# Editing a nanobody against a bacterial histidine kinase

The target is a bacterial histidine kinase, or possibly one domain of it: MPVAEICSRGVVIANPDNSLRTVAELMRVHHVGSVVVTRDDAGLCRPLGIITDRDIVLALVAKDVSPDAVSAGDVMSEPLETIDENDEVWTALERMRSRGVRRLPVLGARGELVGIVSADDLLELVAEELSSLARIIGREQRQEVSRRSN

The starting nanobody, numbered sequentially along its chain: QVQLQESGGGLVQAGGSLRLSCAASGRDFGIYYTGWFRQAPGKEREFVAAVDRSGGSTYYADSVKGRFTISRDNAKNTVFLQMNSLKPEDTAVYYCAGSNIVGNRLTEANAAYWGKGTQVTVSS

In silico complex, binder last:
């Protein structure tokens, strides 16, 4: 199963020059906990980093710094871990685990941002697969019981 | 804050043409799609057309395909809607809108920035 089938489309983005006030407002308006920082490169939207609401707390609140004084480029995580949309979902799981990240921007064939996949997306997929397996086992048991009616 | 301002609306005869402009001012907050919605009297606001930040990807509502063309001038931070072969049914208030969302097309629900609208009236 490729990442493209389970990833979230509709990624909230910001420019590196945007202030953390702007980033926080984007998080508030779109009800998201993270924003992908991007640049234009030859007409393609390429991800540079991710900023989470935790990053904002640590960079501003913990340091008592004005949100207008710090930019997205100053705070975003680097190097950025990403995943290709045609990679298997289990590759994304392994990368999240080995790199210690909960989210991976998803790239298209030309390296452009096309989506984002999270640990929550993978958990939902695994839960669905486990449920399907349980239904197969339950159906087999019911069929076996009905065949024994002699 | 990003401010979107429309211009170029007005009265035109059926079969005529108009060009709407949407100028963005203020700090760029990573707007990815800029586009147009319209609302006719007594109807819900509907999508018309959108263009991405590079100007390379465009898409249109079926009702305007072949007649309307959206384009972008990044040097002026302005998006244009060229409306040809206008019909009385195109009469509406046209709104410029923008989103910070990549990977999904511009929708009324995901647009973060809106202009105040410009009236287009097509007389029969």
């Amino acid at each position: 199963m490729p990442v493209a089938e389970i990833c979230s489309r509709g990624v909230v983005i910001a420019n590196p020059d945007n202030s953390l006030r702007t980033v926080a407002e984007l998080m508030r308006v779109h009800h998201v906990g993270s924003v992908v920082v991007t640049r234009d490169d030859a007409g393609l939207c390429r991800p540079l980093g991710i900023i989470t609401d935790r990053d904002i707390v640590l960079a501003l609140v913990a340091k008592d710094v004005s949100p207008d004084a710090v930019s997205a480029g100053d705070v975003m995580s680097e190097p950025l871990e990403t995943i290709d949309e045609n990679d298997e979902v289990w590759t994304a799981l392994e990368r999240m685990r080995s790199r210690g990240v909960r989210r991976l921007p998803v790239l298209g064939a030309r390296g452009e941002l096309v989506g984002i996949v999270s640990a929550d997306d993978l958990l939902e997929l695994v839960a669905e697969e486990l449920s399907s397996l349980a239904r197969i086992i339950g159906r087999e048991q019911r069929q076996e019981v009905s065949r024994r009616s002699n | 804050q990003v401010q979107l301002q429309e211009s170029g609306g007005g009265l035109v005869q059926a079969g005529g043409s108009l060009r709407l402009s949407c100028a963005a001012s203020g700090r760029d907050f990573g707007i990815y799609y800029t586009g147009w919605f319209r609302q006719a009297p007594g109807k819900e606001r509907e999508f018309v057309a959108a263009v991405d930040r590079s100007g390379g990807s465009t898409y249109y509502a079926d009702s305007v395909k072949g007649r309307f063309t959206i384009s972008r001038d990044n040097a002026k931070n302005t998006v244009f809607l060229q409306m040809n072969s206008l019909k009385p049914e195109d009469t509406a208030v046209y709104y410029c809108a923008g989103s910070n969302i990549v990977g999904n097309r511009l929708t009324e629900a995901n647009a973060a920035y809106w202009g105040k609208g410009t009236q287009v009236t097509v007389s029969s």

Every structure here is predicted, and every binding outcome is inferred from those structures without measurement.

## D28→L

The starting design is our first reference, the design a mutant has to beat. In its CDR1 loop, D28 hydrogen-bonds to the target's N15. With leucine there, predicted affinity is much lower, and the nanobody has no reliable placement on the target. Leucine is about the size of aspartate but has no side-chain hydrogen-bond acceptor, so the loss of polarity is the likely cause.

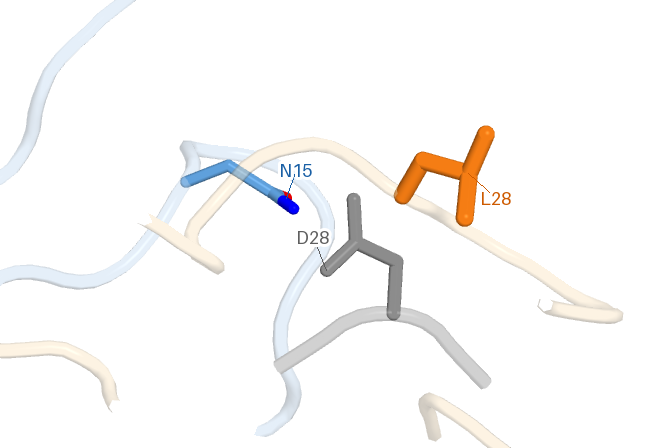
D28→L near target N15, with the old side chain in gray, the new one in orange and target residues in blue. The close-ups each come from a single predicted structure, whose polar contacts are dashed; the text follows the consensus of the predictions, so the two can differ.

## R27→Y/N100→Y

Binder R27, in CDR1, grazes target N18. N100, in CDR3, pairs its backbone with that of target I13 and rests against L26. This mutant ranks lower. Y27 makes no lasting contact, while Y100 keeps the backbone bond and touches both I13 and L26. The contacts do not explain the decline, and either edit could be responsible.

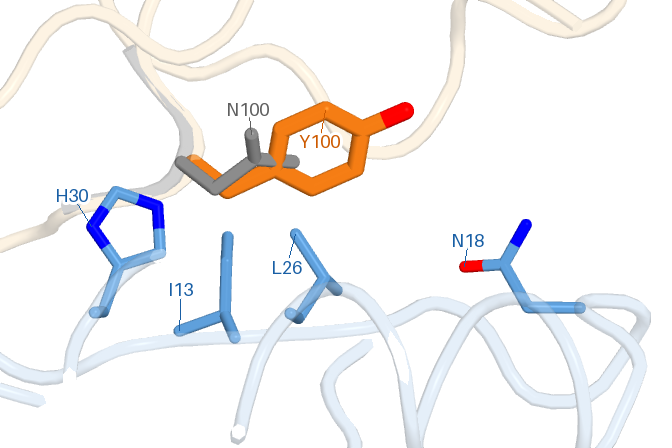
N100→Y with target I13, N18, L26 and H30.

## R53→T/I101→L

In CDR2, R53 forms a salt bridge with target D40. In CDR3, I101 lies against target G10 and H30. The pair is predicted to be very harmful, and the complex becomes too uncertain to read contacts from. Threonine cannot make the salt bridge, and leucine branches differently from isoleucine. Either change might unsettle the fit.

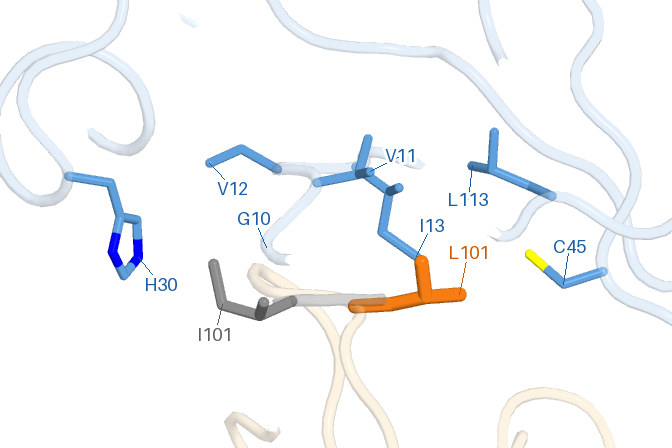
I101→L among target residues including G10, V11, V12 and H30.

## D28→Y

The aspartate that bonds to target N15 now becomes tyrosine. The mutant ranks far lower, with no dependable binding geometry. Tyrosine can hydrogen-bond, but its hydroxyl sits at the far end of a bulky, uncharged ring. Together with the leucine result, this suggests that position 28 needs a short polar or acidic side chain.

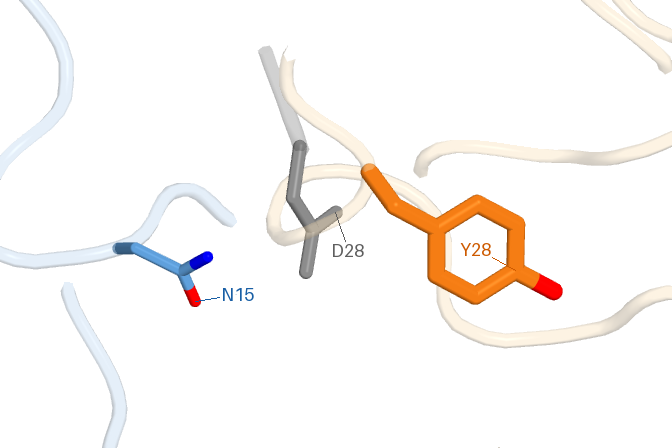
D28→Y overlaid on the reference pose, beside target N15.

## D28→I/F29→I

Here the bond from D28 to target N15 is edited along with neighboring F29, which brushes target N18. Predicted affinity falls, and the docking is again uncertain. Isoleucine cannot replace aspartate's hydrogen bond, which fits the earlier edits at position 28. The share due to position 29 cannot be separated.

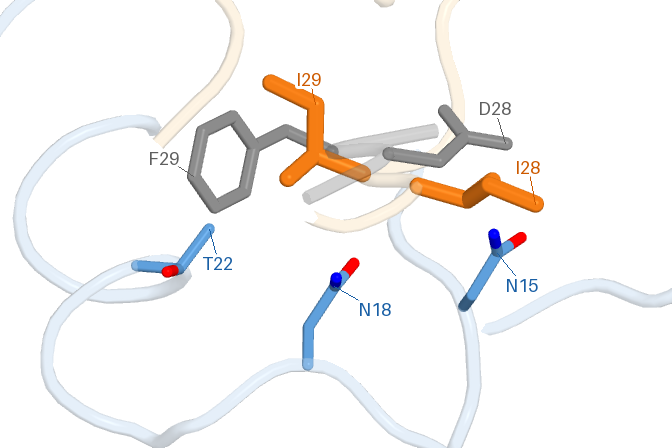
D28→I/F29→I with target N15, N18 and T22.

## D28→P/G30→P

Binder G30 lies lightly against target I13, N15 and N18, close to where D28 bonds to N15. Two prolines here are predicted to be strongly harmful, and no trustworthy pose emerges. Besides removing the carboxylate, they take away backbone NH groups and restrict the loop's shape, which may keep CDR1 from fitting the surface.

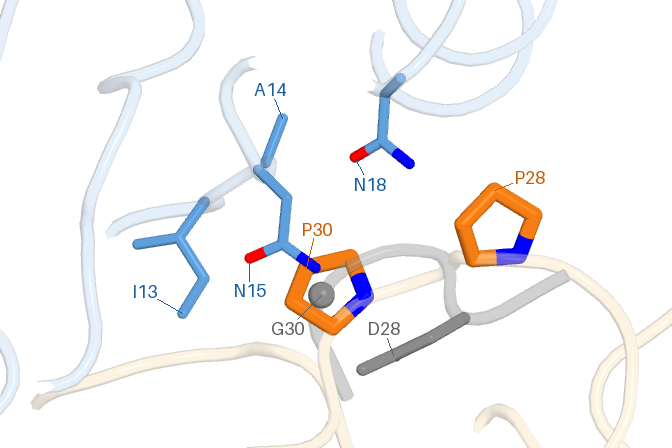
D28→P/G30→P with target I13, A14, N15 and N18.

## R27→F/Y32→E

R27 has only its slight contact with target N18, whereas Y32, also in CDR1, covers target I13 and C45. The double mutant ranks much lower and cannot be placed with confidence. Putting a carboxylate against a nonpolar patch is a plausible cause, although the phenylalanine at 27 may also contribute.

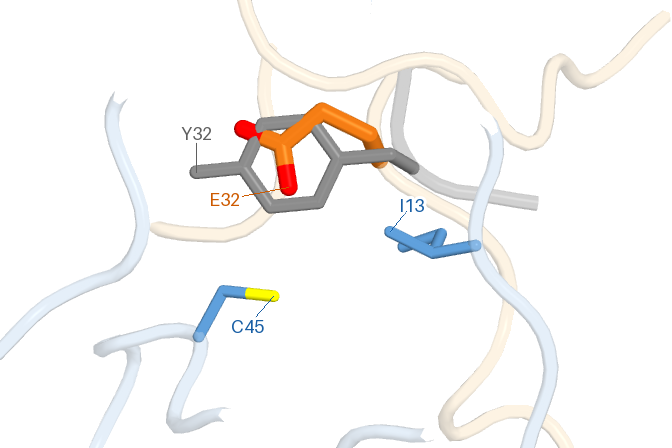
Y32→E beside target I13 and C45.

## A112→G/Y113→W

Late in CDR3, A112 just reaches target H30 and Y113 just reaches target L26. The edits are predicted to be helpful, and this mutant becomes the reference.

W113 lies against L26 and V29 of the target's helix and hydrogen-bonds to E25, while G112 skims V29 and H30. Binder N100 gains hydrogen bonds to the I13 backbone and to H30. In CDR2, R53 and S54 lose their packing against target D40 and G43. The larger indole ring probably covers the helix better, and glycine may help the loop settle, but neither edit is tested alone.

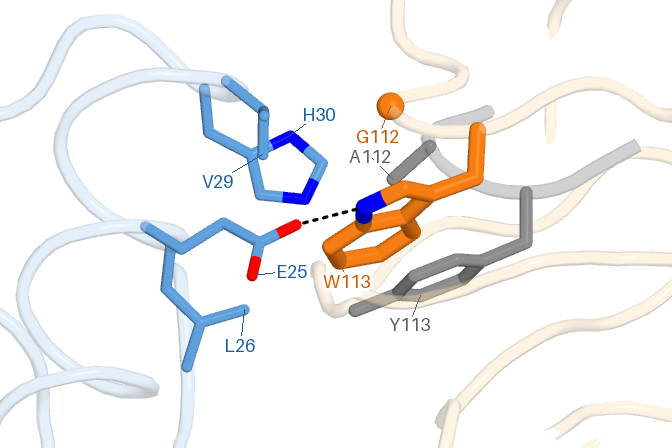
A112→G/Y113→W with target E25, L26, V29 and H30.

## G30→D/G103→R

Both binder glycines are at the margin of the interface: G30 near target N15, and G103, in CDR3, near target R9 and V114. Replacing them lowers predicted affinity. D30 finds no consistent partner. R103 meets V114 and binder residues 101 and 102 gain contact with target V11, but N104 loses R9. The loops may need glycine's flexibility, or the new arginine may sit poorly near the positive R9.

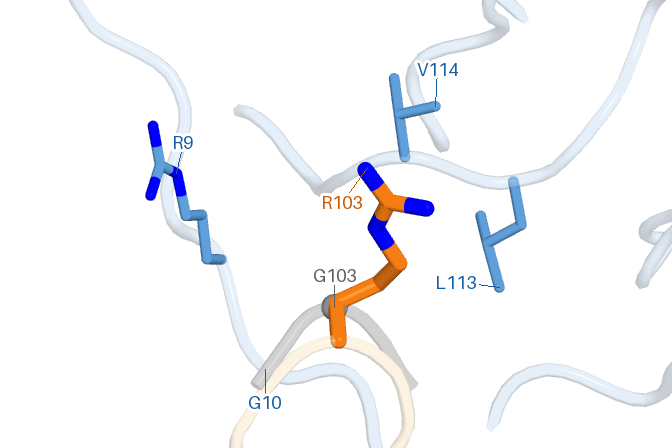
G103→R with target R9, G10, L113 and V114.

## V102→Y/N104→Q

In CDR3, V102 pairs its backbone with target V11 and sets its side chain against target I13, C45 and L113. N104 touches target R9 and G10. The mutant ranks higher, so both edits are carried forward.

Y102 has the same partners as valine, and Q104 keeps only G10. The ring may cover the nonpolar patch more fully, but the contacts offer no clear reason for the gain or for crediting one edit.

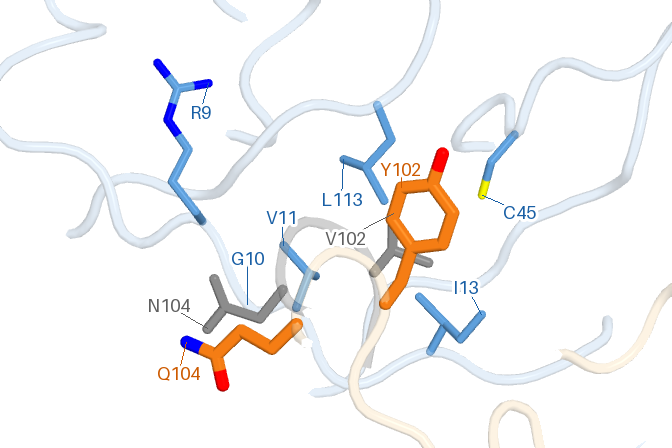
V102→Y/N104→Q with target R9, G10, V11, I13, C45 and L113.

## T107→D

T107 belongs to CDR3 but has no regular contact with the target. The edit is predicted to be harmless, with no gain either, so the reference stays. D107 also remains clear of the target, which probably explains why the added charge matters so little.

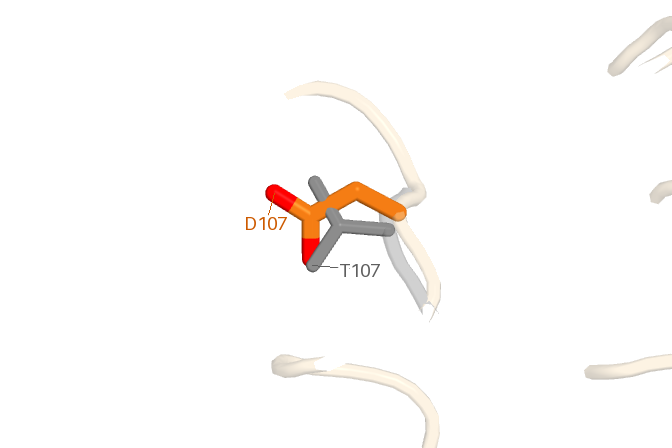
T107→D, with no target residue close enough to draw.

## N100→K

By now binder N100 hydrogen-bonds to target I13 through both its backbone and its side chain. It also touches L26 and bonds to H30 through its backbone. Lysine sends predicted affinity far down and leaves the pose unresolved. A long, charged side chain probably cannot reproduce the close fit of a short amide here. The earlier tyrosine mutant agrees with a preference for a compact residue, though it carried a second edit.

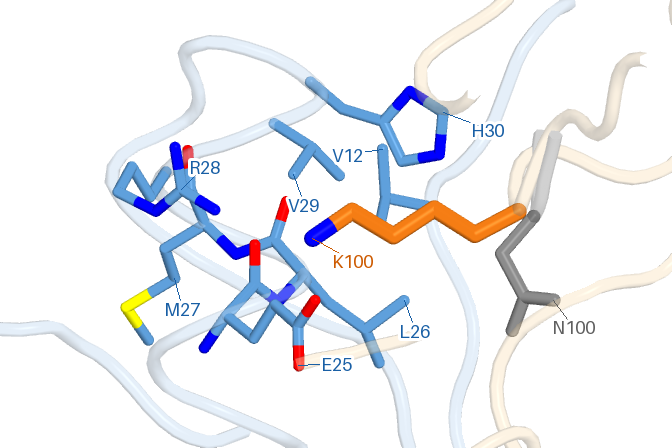
N100→K overlaid on the reference pose, among target residues including V12, L26, V29 and H30.

## F29→S

In the current reference, binder F29 leans on target T22 and L26. Serine is predicted to be helpful, and this mutant takes over as the reference.

S29 itself holds no contact, but its surroundings change. Binder R27 gains a hydrogen bond to the backbone of target D68, D28 moves against T22, and the N110 backbone bonds to H30. The bonds from D28 to target N18 and from R53 to N15 disappear. Removing the ring seems to let CDR1 settle differently, so a residue that touches the target may still be obstructing a better arrangement.

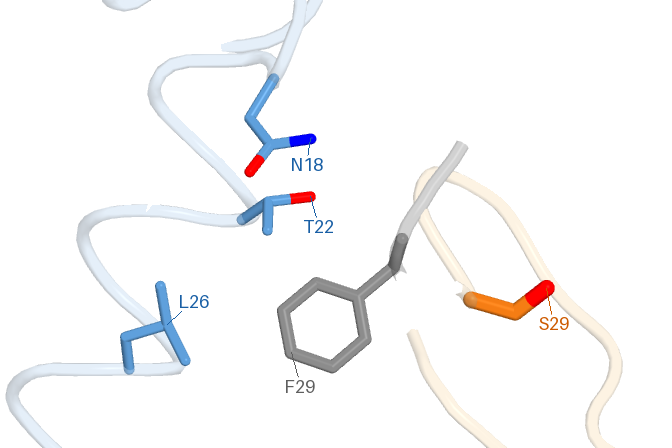
F29→S with target N18, T22 and L26.

## G56→S/Y102→V

G56, in CDR2, stays off the target. Y102 pairs with the target's V11 backbone and covers I13, C45 and L113. Predicted affinity is about unchanged, and the reference is kept.

S56 makes no contact, and V102 retains all of tyrosine's partners. Binder Y32 gains target C45 and R53 regains N15, while the bonds from N100 and N110 to H30 are lost. Valine appears adequate at 102, which casts doubt on tyrosine as the sole source of the earlier gain.

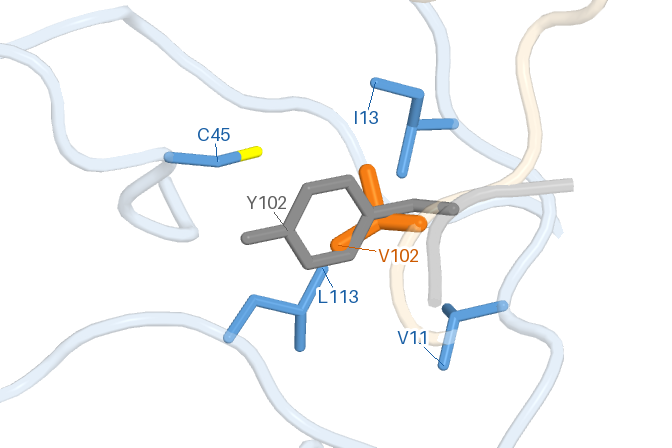
Y102→V with target V11, I13, C45 and L113.

## G30→R/S99→N

Binder G30 no longer contacts the target consistently, and S99, in CDR3, only grazes target H30. The mutant ranks about level with the reference and is not adopted. R30 finds no partner. N99 presses against H30 as binder N110 loses its bond to that residue, so the two changes may cancel. Glycine is apparently not essential at position 30 in this setting.

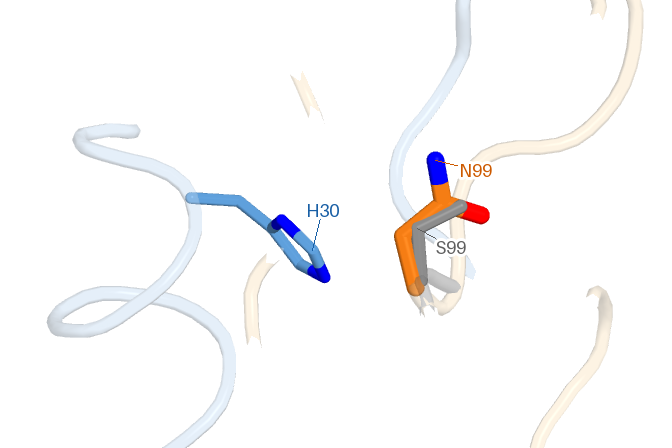
S99→N beside target H30.

## I101→M/Y102→L

I101 sits against target G10 and H30, and Y102 makes its backbone bond to V11 while covering I13, C45 and L113. These hydrophobic swaps are predicted to be harmful. Both new residues keep the same partners, and binder R53 adds a bond to target N15, so the contacts leave the drop unexplained. Side-chain shape may matter: isoleucine, valine and tyrosine all suit an extended, strand-like backbone better than methionine or leucine do.

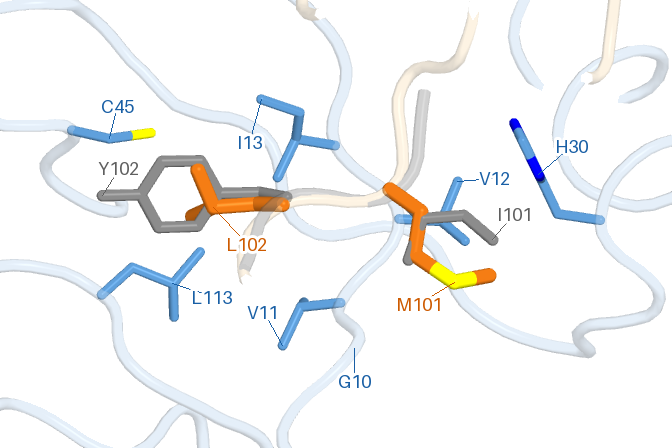
I101→M/Y102→L with target residues including G10, V11, I13, H30, C45 and L113.

## Q104→V/W113→Y

Binder Q104 touches target G10, and W113 spans target L26 and V29. This mutant ranks lower. V104 reaches R9 as well as G10, but Y113 keeps only V29. Further away, R27 loses its bond to the D68 backbone and N100 loses its side-chain bond to I13. Reduced coverage of the helix would fit the earlier gain with tryptophan, although the edit at 104 could share the blame.

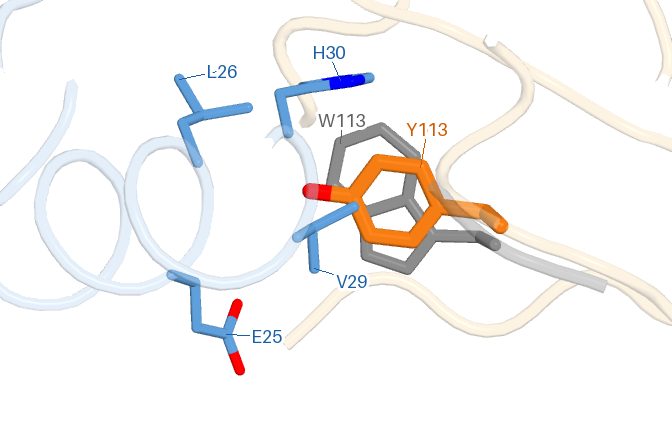
W113→Y with target E25, L26, V29 and H30.

## The final design

The best design overall carries F29→S/V102→Y/N104→Q/A112→G/Y113→W. It ranks far higher than the start, and its interface is predicted with confidence.

Its sequence is: QVQLQESGGGLVQAGGSLRLSCAASGRDSGIYYTGWFRQAPGKEREFVAAVDRSGGSTYYADSVKGRFTISRDNAKNTVFLQMNSLKPEDTAVYYCAGSNIYGQRLTEANAGWWGKGTQVTVSS

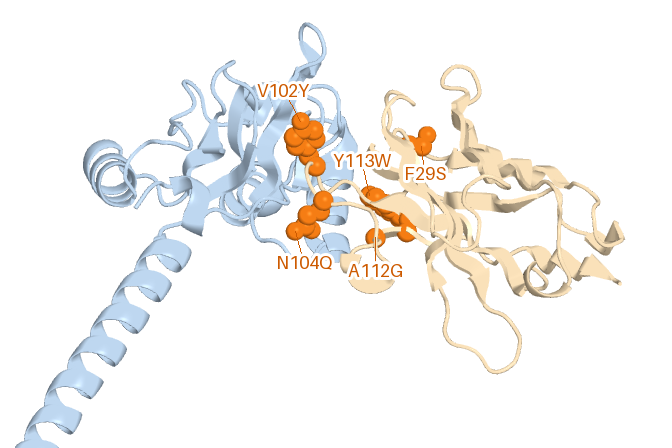
The final complex, with the target in pale blue, the binder in pale orange and the side chains that differ from the start as orange spheres.

## What this target wants

The predictions favor a CDR3 that pairs backbone to backbone with target V11 and I13, using binder positions 102 and 100. Position 100 suits asparagine, whose short amide adds a bond to the I13 backbone. Isoleucine at 101 fits against G10 and H30, and tyrosine or valine at 102 covers target I13, C45 and L113, with Y32 also resting on I13. Tryptophan at 113 covers the helix at L26 and V29. It is favored alongside G112 and Q104, though their separate contributions are unresolved.

In CDR1, the predictions favor a short polar anchor with a small neighbor. D28 ends up hydrogen-bonded to target S19 and T22, serine does better than phenylalanine at 29, and R27 forms a salt bridge with target D68.

The clearest things to avoid are hydrophobic or aromatic residues at 28 and lysine at 100. Paired edits also argue, less firmly, against prolines in CDR1, an acid at 32, arginine at 103, and leucine or methionine in the 101–102 segment. Positions 56 and 107, which stay off the target, appear to tolerate the changes tried but show no predicted gain.